A patch of protein that mixes greasy side chains with polar groups asks two things of a binder: it must cover the hydrocarbon, and it must offer a partner to any polar group it takes away from water. The site here, on a DUF3718 domain-containing protein from Thalassotalea, posed that problem, with leucines and methionines lying among threonines, charged residues and loop backbone.

The target sequence: MKTLLLTLSLTTTGFLTLLTNHVQATPMDSYLEKSLIAVCKSTMKGNLLNFSRTLKYYHLTDKTIANGLVCNGSEVTEFARKHGAYKIANRLDKHLHSSTSITDIAAVNKMSITFKE

The starting design, a helical minibinder of 82 residues: SPKARAENFLQQILFQLMNLQDQAEQQLKETKKALKEAKKSGASKEEIKALKAEIKLLKAIIKAAKKGKKFVSKLKKIVANA

Every structure and binding outcome described here was computed, and none was measured.

## Trial 1: positions 15 and 22

The first trial made Phe15Met + Asp22Glu in the binder's first helix. Phe15 had nestled among the target's Leu32, Leu36, Thr64, Gly68 and Met111, while Asp22 hydrogen-bonded to target Thr61 and Thr64. Predicted affinity fell sharply, and the variant could not be placed reliably. Losing a rigid ring or lengthening a short hydrogen-bonding side chain could each have been responsible.

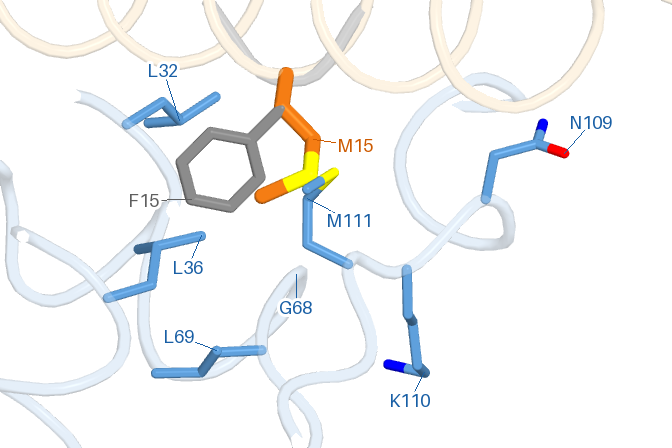
Phe15Met laid onto the earlier pose near target Leu32, Leu36 and Met111, with the old side chain gray, the new one orange and target residues blue. Dashes in these pictures mark polar contacts in a single prediction; the text follows the consensus of the predictions, so the two can differ.

## Trial 2: positions 15 and 54

Phe15Arg + Glu54Gly replaced the same ring, along with a second-helix glutamate that touched target Thr11. The variant scored far below the starting design, with no trustworthy placement. Arginine would bring charge into a largely nonpolar pocket, and glycine tends to loosen a helix, so both were suspects.

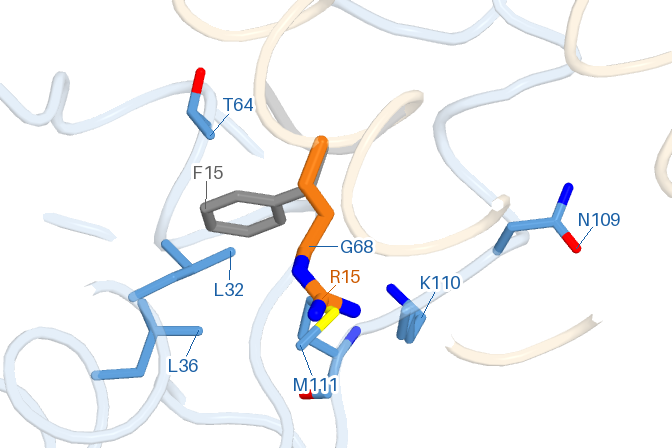
Phe15Arg laid onto the earlier pose near target Leu32, Leu36 and Met111.

## Trial 3: positions 11 and 61

Next came Gln11Asn + Ile61Leu. Gln11 had hydrogen-bonded to the backbone of target Lys110 and rested against Met111, whereas Ile61 had no lasting contact. Predicted affinity hardly moved, and the starting design stayed. The shorter Asn11 only grazed target Met111, suggesting that the backbone bond was dispensable.

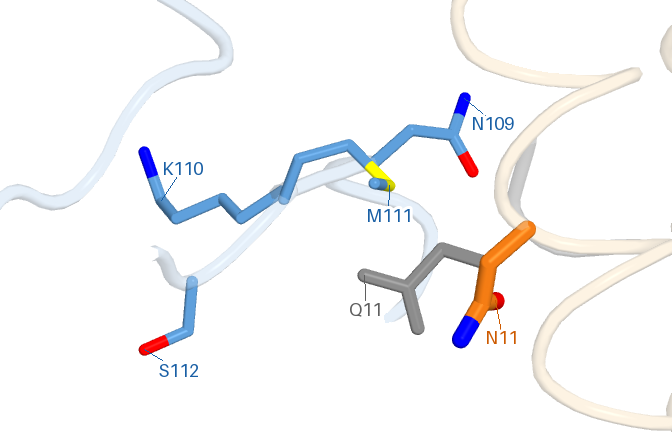
Gln11Asn beside target Lys110 and Met111.

## Trial 4: positions 11 and 12

Gln11Tyr + Gln12Asn altered that glutamine and its neighbor, which lay against target Leu32 and Met111. The modelled interaction got much weaker. Tyr11 merely brushed target Val108, Lys110 and Met111, and Asn12 kept Met111 but lost Leu32. Perhaps the ring fitted poorly, or the shorter amide left nonpolar surface uncovered.

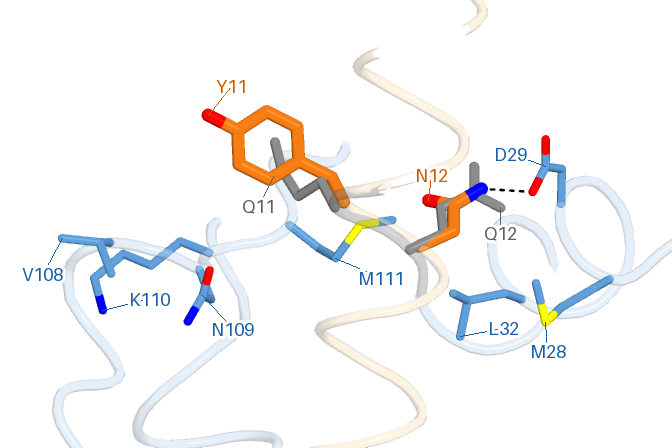
Gln11Tyr + Gln12Asn with target Leu32, Val108, Lys110 and Met111.

## Trial 5: positions 47 and 54

Glu47Gln + Glu54Val removed two charges from the second helix, where Glu47 had skimmed target Leu4 and Glu54 touched target Thr11. This variant was predicted to bind far worse. The binder shifted, Val54 met the target's Phe15, and the backbone of binder Asn19 lost its hydrogen bond to target Thr64. New nonpolar contact apparently did not make up for disturbing the first helix.

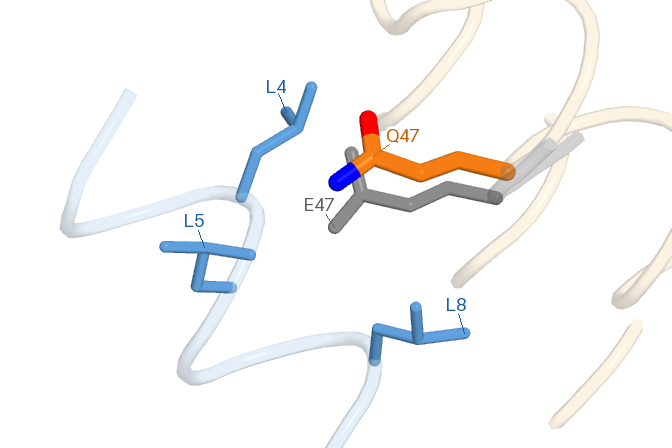
Glu47Gln near target Leu4, Leu5 and Leu8, with the old binder laid onto the new pose.

## Trial 6: positions 19 and 26

The mutations were Asn19Gln + Gln26Ser. Asn19 had hydrogen-bonded to the backbone of target His59 and Thr61 and lain against Leu60 and Thr64, while Gln26 just reached Thr61. Predicted affinity dropped steeply, and no dependable pose emerged. Glutamine carries the same amide one carbon farther out, which may have spoiled the fit to that loop.

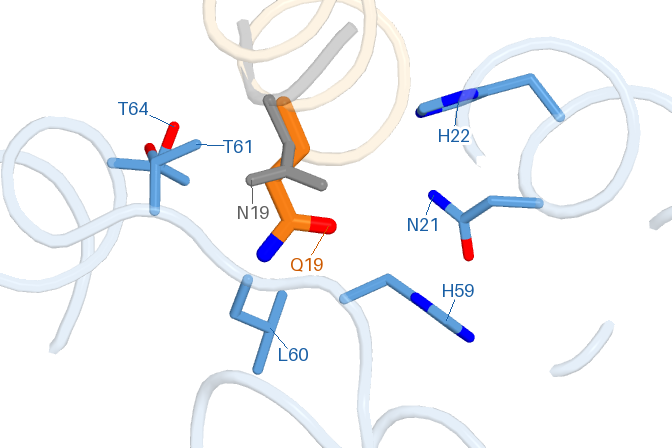
Asn19Gln laid onto the earlier pose beside target His59, Leu60, Thr61 and Thr64.

## Trial 7: positions 15 and 70

Phe15Tyr + Lys70Asp added a hydroxyl to the ring in the target's Leu32 and Leu36 pocket, and reversed a charge that had no steady target contact. The pair was computed to be strongly unfavorable. The binder moved, and Tyr15 settled among target Met28, Tyr31 and Leu32, hydrogen-bonding to Ser35 and the Tyr58 backbone. The hydroxyl may have lacked a partner in the original pocket.

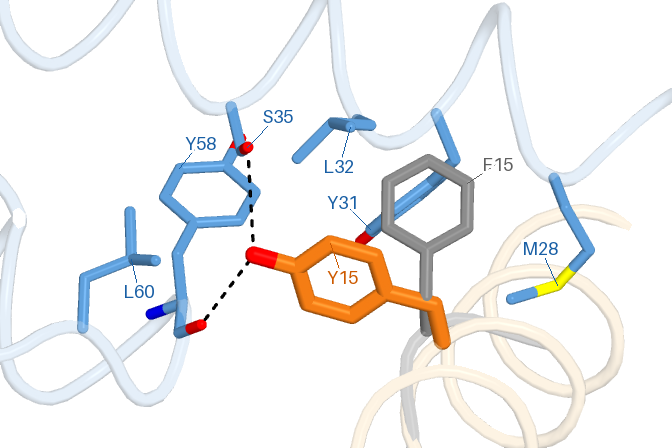
Phe15Tyr with target Tyr31, Leu32, Ser35 and Tyr58, the old binder laid onto the new pose.

## Trial 8: positions 15 and 54

Phe15Leu + Glu54Ser revisited the pocket ring and the glutamate against target Thr11. The modelled interaction weakened greatly, leaving the pose uncertain. Taken with methionine, arginine and tyrosine, leucine suggested that the pocket preferred a flat, wholly nonpolar ring, although every replacement had come with a second mutation.

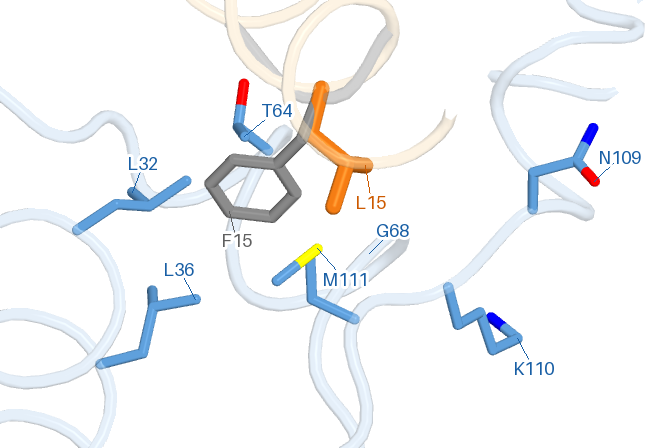
Phe15Leu laid onto the earlier pose near target Leu32, Leu36 and Met111.

## Trial 9: positions 14 and 47

In Leu14Phe + Glu47Arg, the outgoing leucine had leaned on target Asn109 and the glutamate had grazed target Leu4. Predicted affinity rose, and this became the best design so far. The new residues kept those same partners, but the binder shifted, bringing its Met18 against target Asn67 and releasing Gln11 from the Lys110 backbone. The broader ring may have covered Asn109 better, though the contacts did not settle which mutation helped.

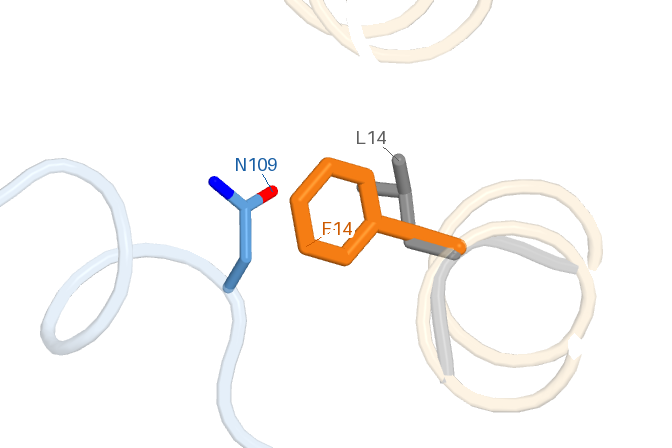
Leu14Phe beside target Asn109, with the old binder laid onto the new pose.

## Trial 10: positions 11 and 26

On that background came Gln11Thr + Gln26Glu. Gln11 now lay along target Asn109, Lys110 and Met111, bonding to the Asn109 backbone, and Gln26 still skimmed target Thr61. The variant scored above the best design so far and replaced it. Thr11 touched only Asn109, Glu26 pressed against Thr61, and binder Phe14 gained target Thr103 and Asp104, although Asp22 lost its bond to Thr61. A compact residue at position 11 may have let the nearby ring settle in.

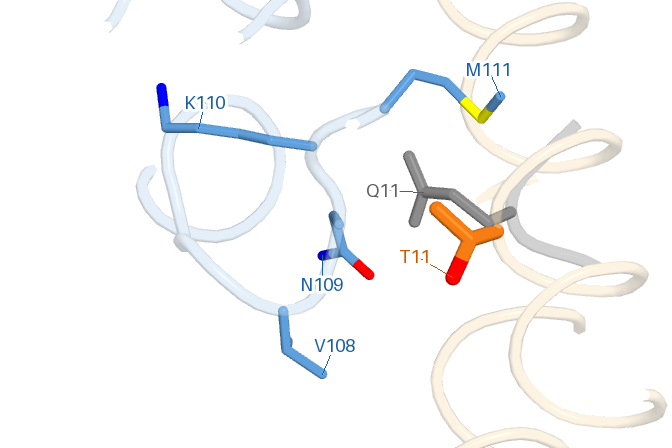
Gln11Thr beside target Asn109, Lys110 and Met111.

## Trial 11: positions 22 and 26

Asp22Glu + Glu26Pro changed two residues resting on target Thr61, with Asp22 also hydrogen-bonded to Thr64. The result was predicted to bind much worse and had no reliable pose. Proline cannot donate the backbone hydrogen bond a helix needs, an obvious hazard. Still, Asp22Glu had now appeared in two large predicted losses, so its extra length was also suspect.

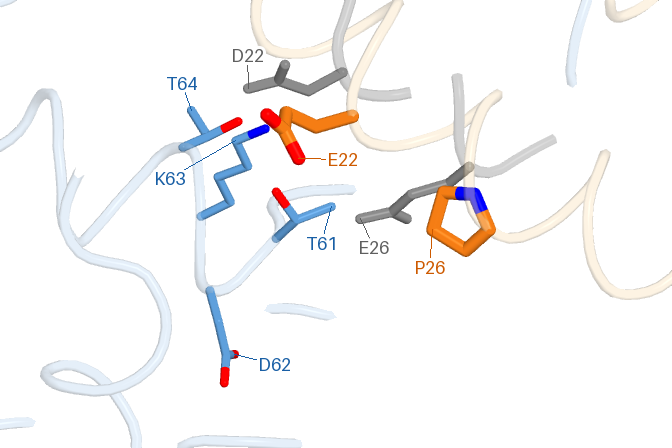
Asp22Glu + Glu26Pro near target Thr61, Lys63 and Thr64.

## Trial 12: positions 9 and 12

Phe9Lys + Gln12Lys introduced two positive charges. Phe9 had touched target Val23, and Gln12 had hydrogen-bonded to target Asp29 while contacting Leu32 and Met111. The modelled interaction was essentially unchanged, so neither was kept. Lys12 formed salt bridges with target Asp29 and Glu33, but Lys9 found no steady partner, and binder Phe14 and Lys69 lost target Asp104. Gains and losses plausibly cancelled.

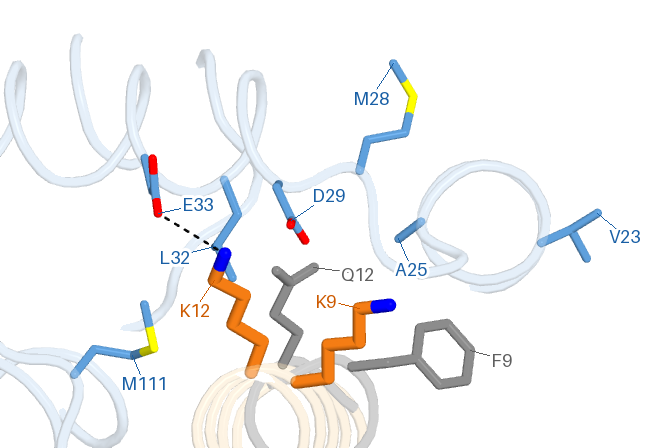
Gln12Lys + Phe9Lys with target Val23, Asp29, Leu32 and Glu33.

## Trial 13: positions 16 and 23

Gln16Met + Gln23Ser replaced one glutamine lying against target Met28 and another that touched target Thr61 and bonded to the His59 backbone. The modelled interaction got stronger, making this the best design so far. In a shifted pose, Met16 stayed on Met28, while Ser23 gave up the hydrogen bond and only brushed Thr61. Methionine may have been a better nonpolar match, or serine may have eased crowding at the loop.

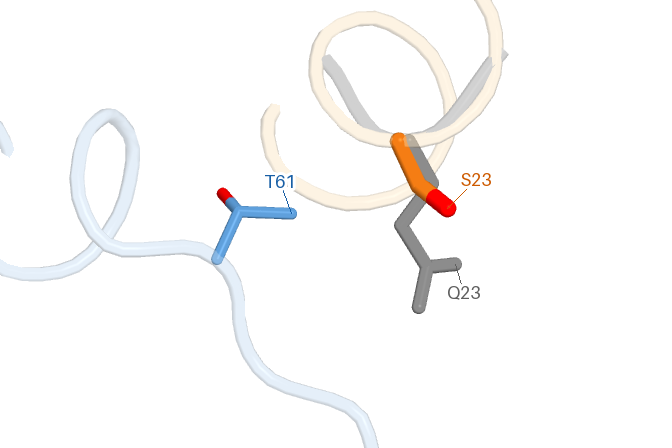
Gln23Ser beside target Thr61, with the old binder laid onto the new pose.

## Trial 14: positions 9 and 76

Then came Phe9Val + Lys76Phe. Phe9 now rested on target Leu19 and His22, and Lys76 hydrogen-bonded to target Asn109 and the Val108 backbone. Predicted affinity fell. Val9 scarcely reached target Leu18, and Phe76 touched Val108 without those bonds, while binder Phe14 lost target Thr103. A smaller side chain at one position and the loss of a donor at the other could both have contributed.

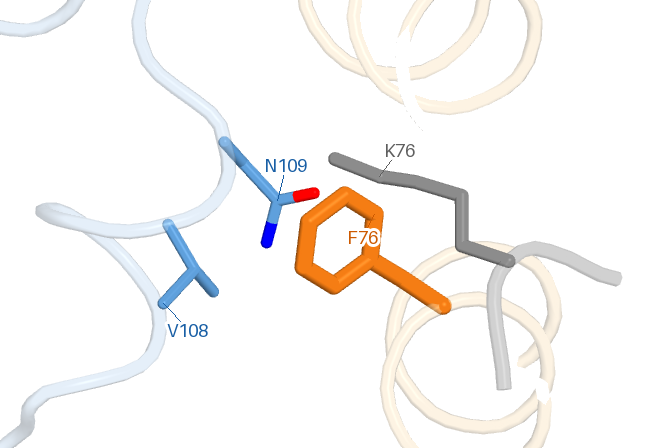
Lys76Phe beside target Val108 and Asn109.

## Trial 15: positions 14 and 19

Phe14Gln + Asn19His exchanged the ring covering target Thr103, Asp104 and Asn109, and the amide bonded to target His59, Thr61 and Thr64. It scored far below the best design so far. Gln14 made only glancing contact with Val108 and Asn109, and His19 kept the His59 backbone bond but lost those to the threonines. Two anchors seem to have loosened together.

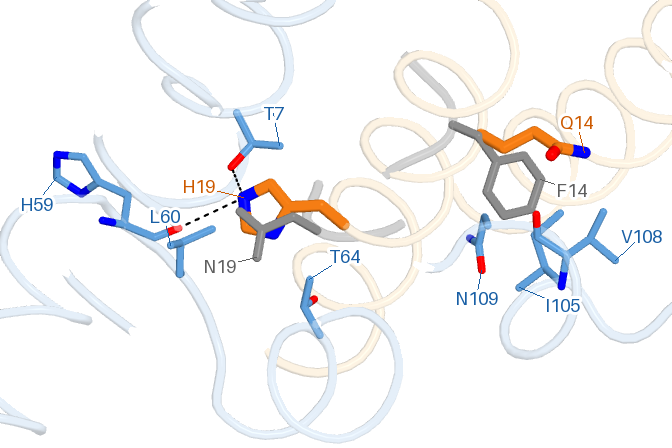
Asn19His + Phe14Gln with target His59, Thr64, Val108 and Asn109.

## Trial 16: positions 13 and 19

Ile13Leu + Asn19Gln paired a position lacking steady target contact with the asparagine at the target's His59 to Thr61 loop. The combination was computed to be highly unfavorable. Gln19 held His59 and Leu60 but lost Thr61 and Thr64, and binder Phe14 slid off target Thr103 and Asp104. Since Leu13 also made no lasting contact, the longer amide was the likelier cause, as in trial 6.

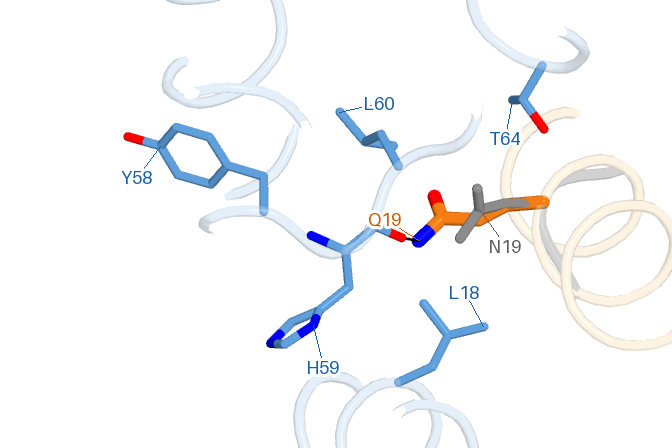
Asn19Gln near target His59, Leu60 and Thr64, with the old binder laid onto the new pose.

## Trial 17: positions 18 and 71

Met18Ala + Phe71Met trimmed a methionine spanning target Thr64 and Asp104, and replaced a ring with no steady target contact. The variant was predicted to bind worse. Ala18 only just reached Thr64, probably leaving a gap, though Met71 might also have altered the binder's own packing.

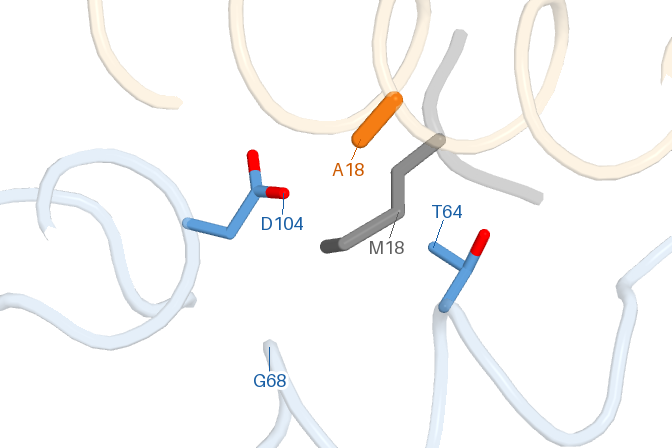
Met18Ala with target Thr64, Gly68 and Asp104.

## Trial 18: positions 13 and 19

Ile13Gly + Asn19Glu again changed the noncontacting isoleucine and the asparagine bonded to the target loop. The modelled interaction got weaker. Glu19 preserved the bonds to target Thr61 and Thr64 but lost the His59 backbone. A carboxylate cannot donate a hydrogen bond as an amide can, which may explain that loss, and glycine may have softened the helix.

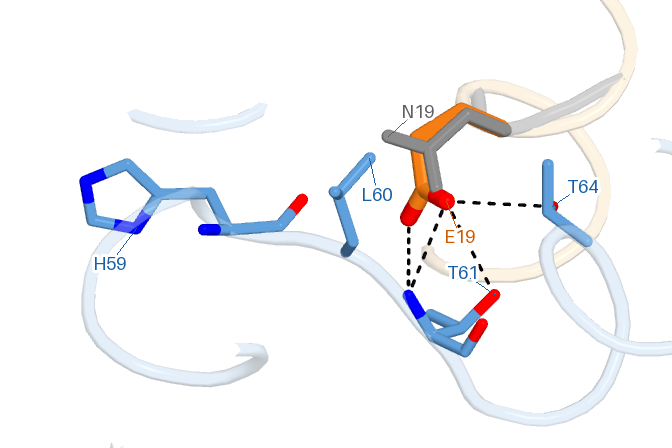
Asn19Glu with target His59, Thr61 and Thr64, the old binder laid onto the new pose.

## Trial 19: positions 9 and 11

Phe9Tyr + Thr11Ile modified the ring on target Leu19 and His22 and the threonine on target Asn109. Predicted affinity declined. Tyr9 moved to target Asp29, Ile11 added Met111, and binder Phe14 traded target Thr103 and Asp104 for Ile105 and Ala106. Added bulk at either position may have nudged the helix out of its preferred seat.

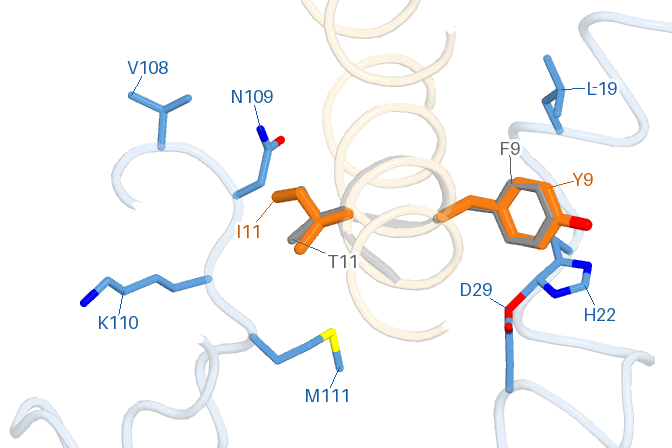
Phe9Tyr + Thr11Ile with target Leu19, His22, Asp29, Asn109 and Met111.

## What the target wants

The best design overall came from trial 13 and carried Gln11Thr + Leu14Phe + Gln16Met + Gln23Ser + Gln26Glu + Glu47Arg. It was predicted to bind far better than the start, with a confidently modelled interface.

Its sequence: SPKARAENFLTQIFFMLMNLQDSAEEQLKETKKALKEAKKSGASKERIKALKAEIKLLKAIIKAAKKGKKFVSKLKKIVANA

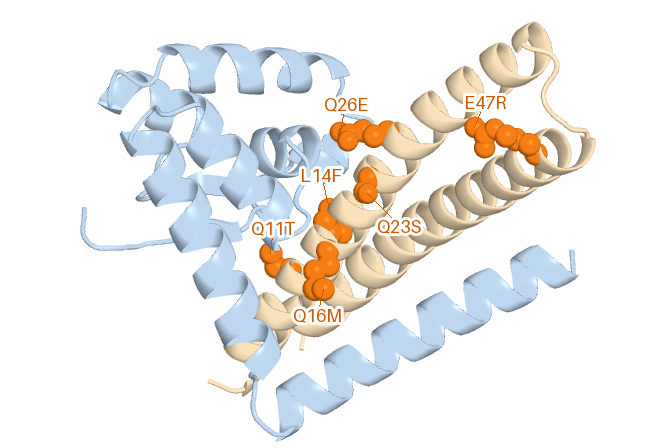
The final complex, with the target pale blue, the binder pale orange and side chains that differ from the start as orange spheres.

Because mutations came in pairs, the preferences at single positions remained inferences. The predictions favored an interface carried by the binder's first helix, with Phe15 in the target's Leu32, Leu36 and Met111 pocket, and short polar Asn19 and Asp22 along the target's His59 to Thr64 stretch. Around that core they favored a broad ring at position 14 over target Thr103, Asp104 and Asn109, compact Thr11, methionines at 16 and 18, and Phe9 against target Leu19 and His22. Position 12 suited a long polar side chain that could reach both target Leu32 and Asp29, while the second helix offered Lys69 to target Asp104 and Lys76 to Val108 and Asn109.

The predictions disfavored designs that replaced binder Phe15 or Glu54, lengthened Asn19 or Asp22, shrank Met18, or put glycine or proline into a helix. Above all, they favored keeping the ring in its pocket and the short polar side chains on their loop, and did not reward new contacts that came at the expense of those anchors.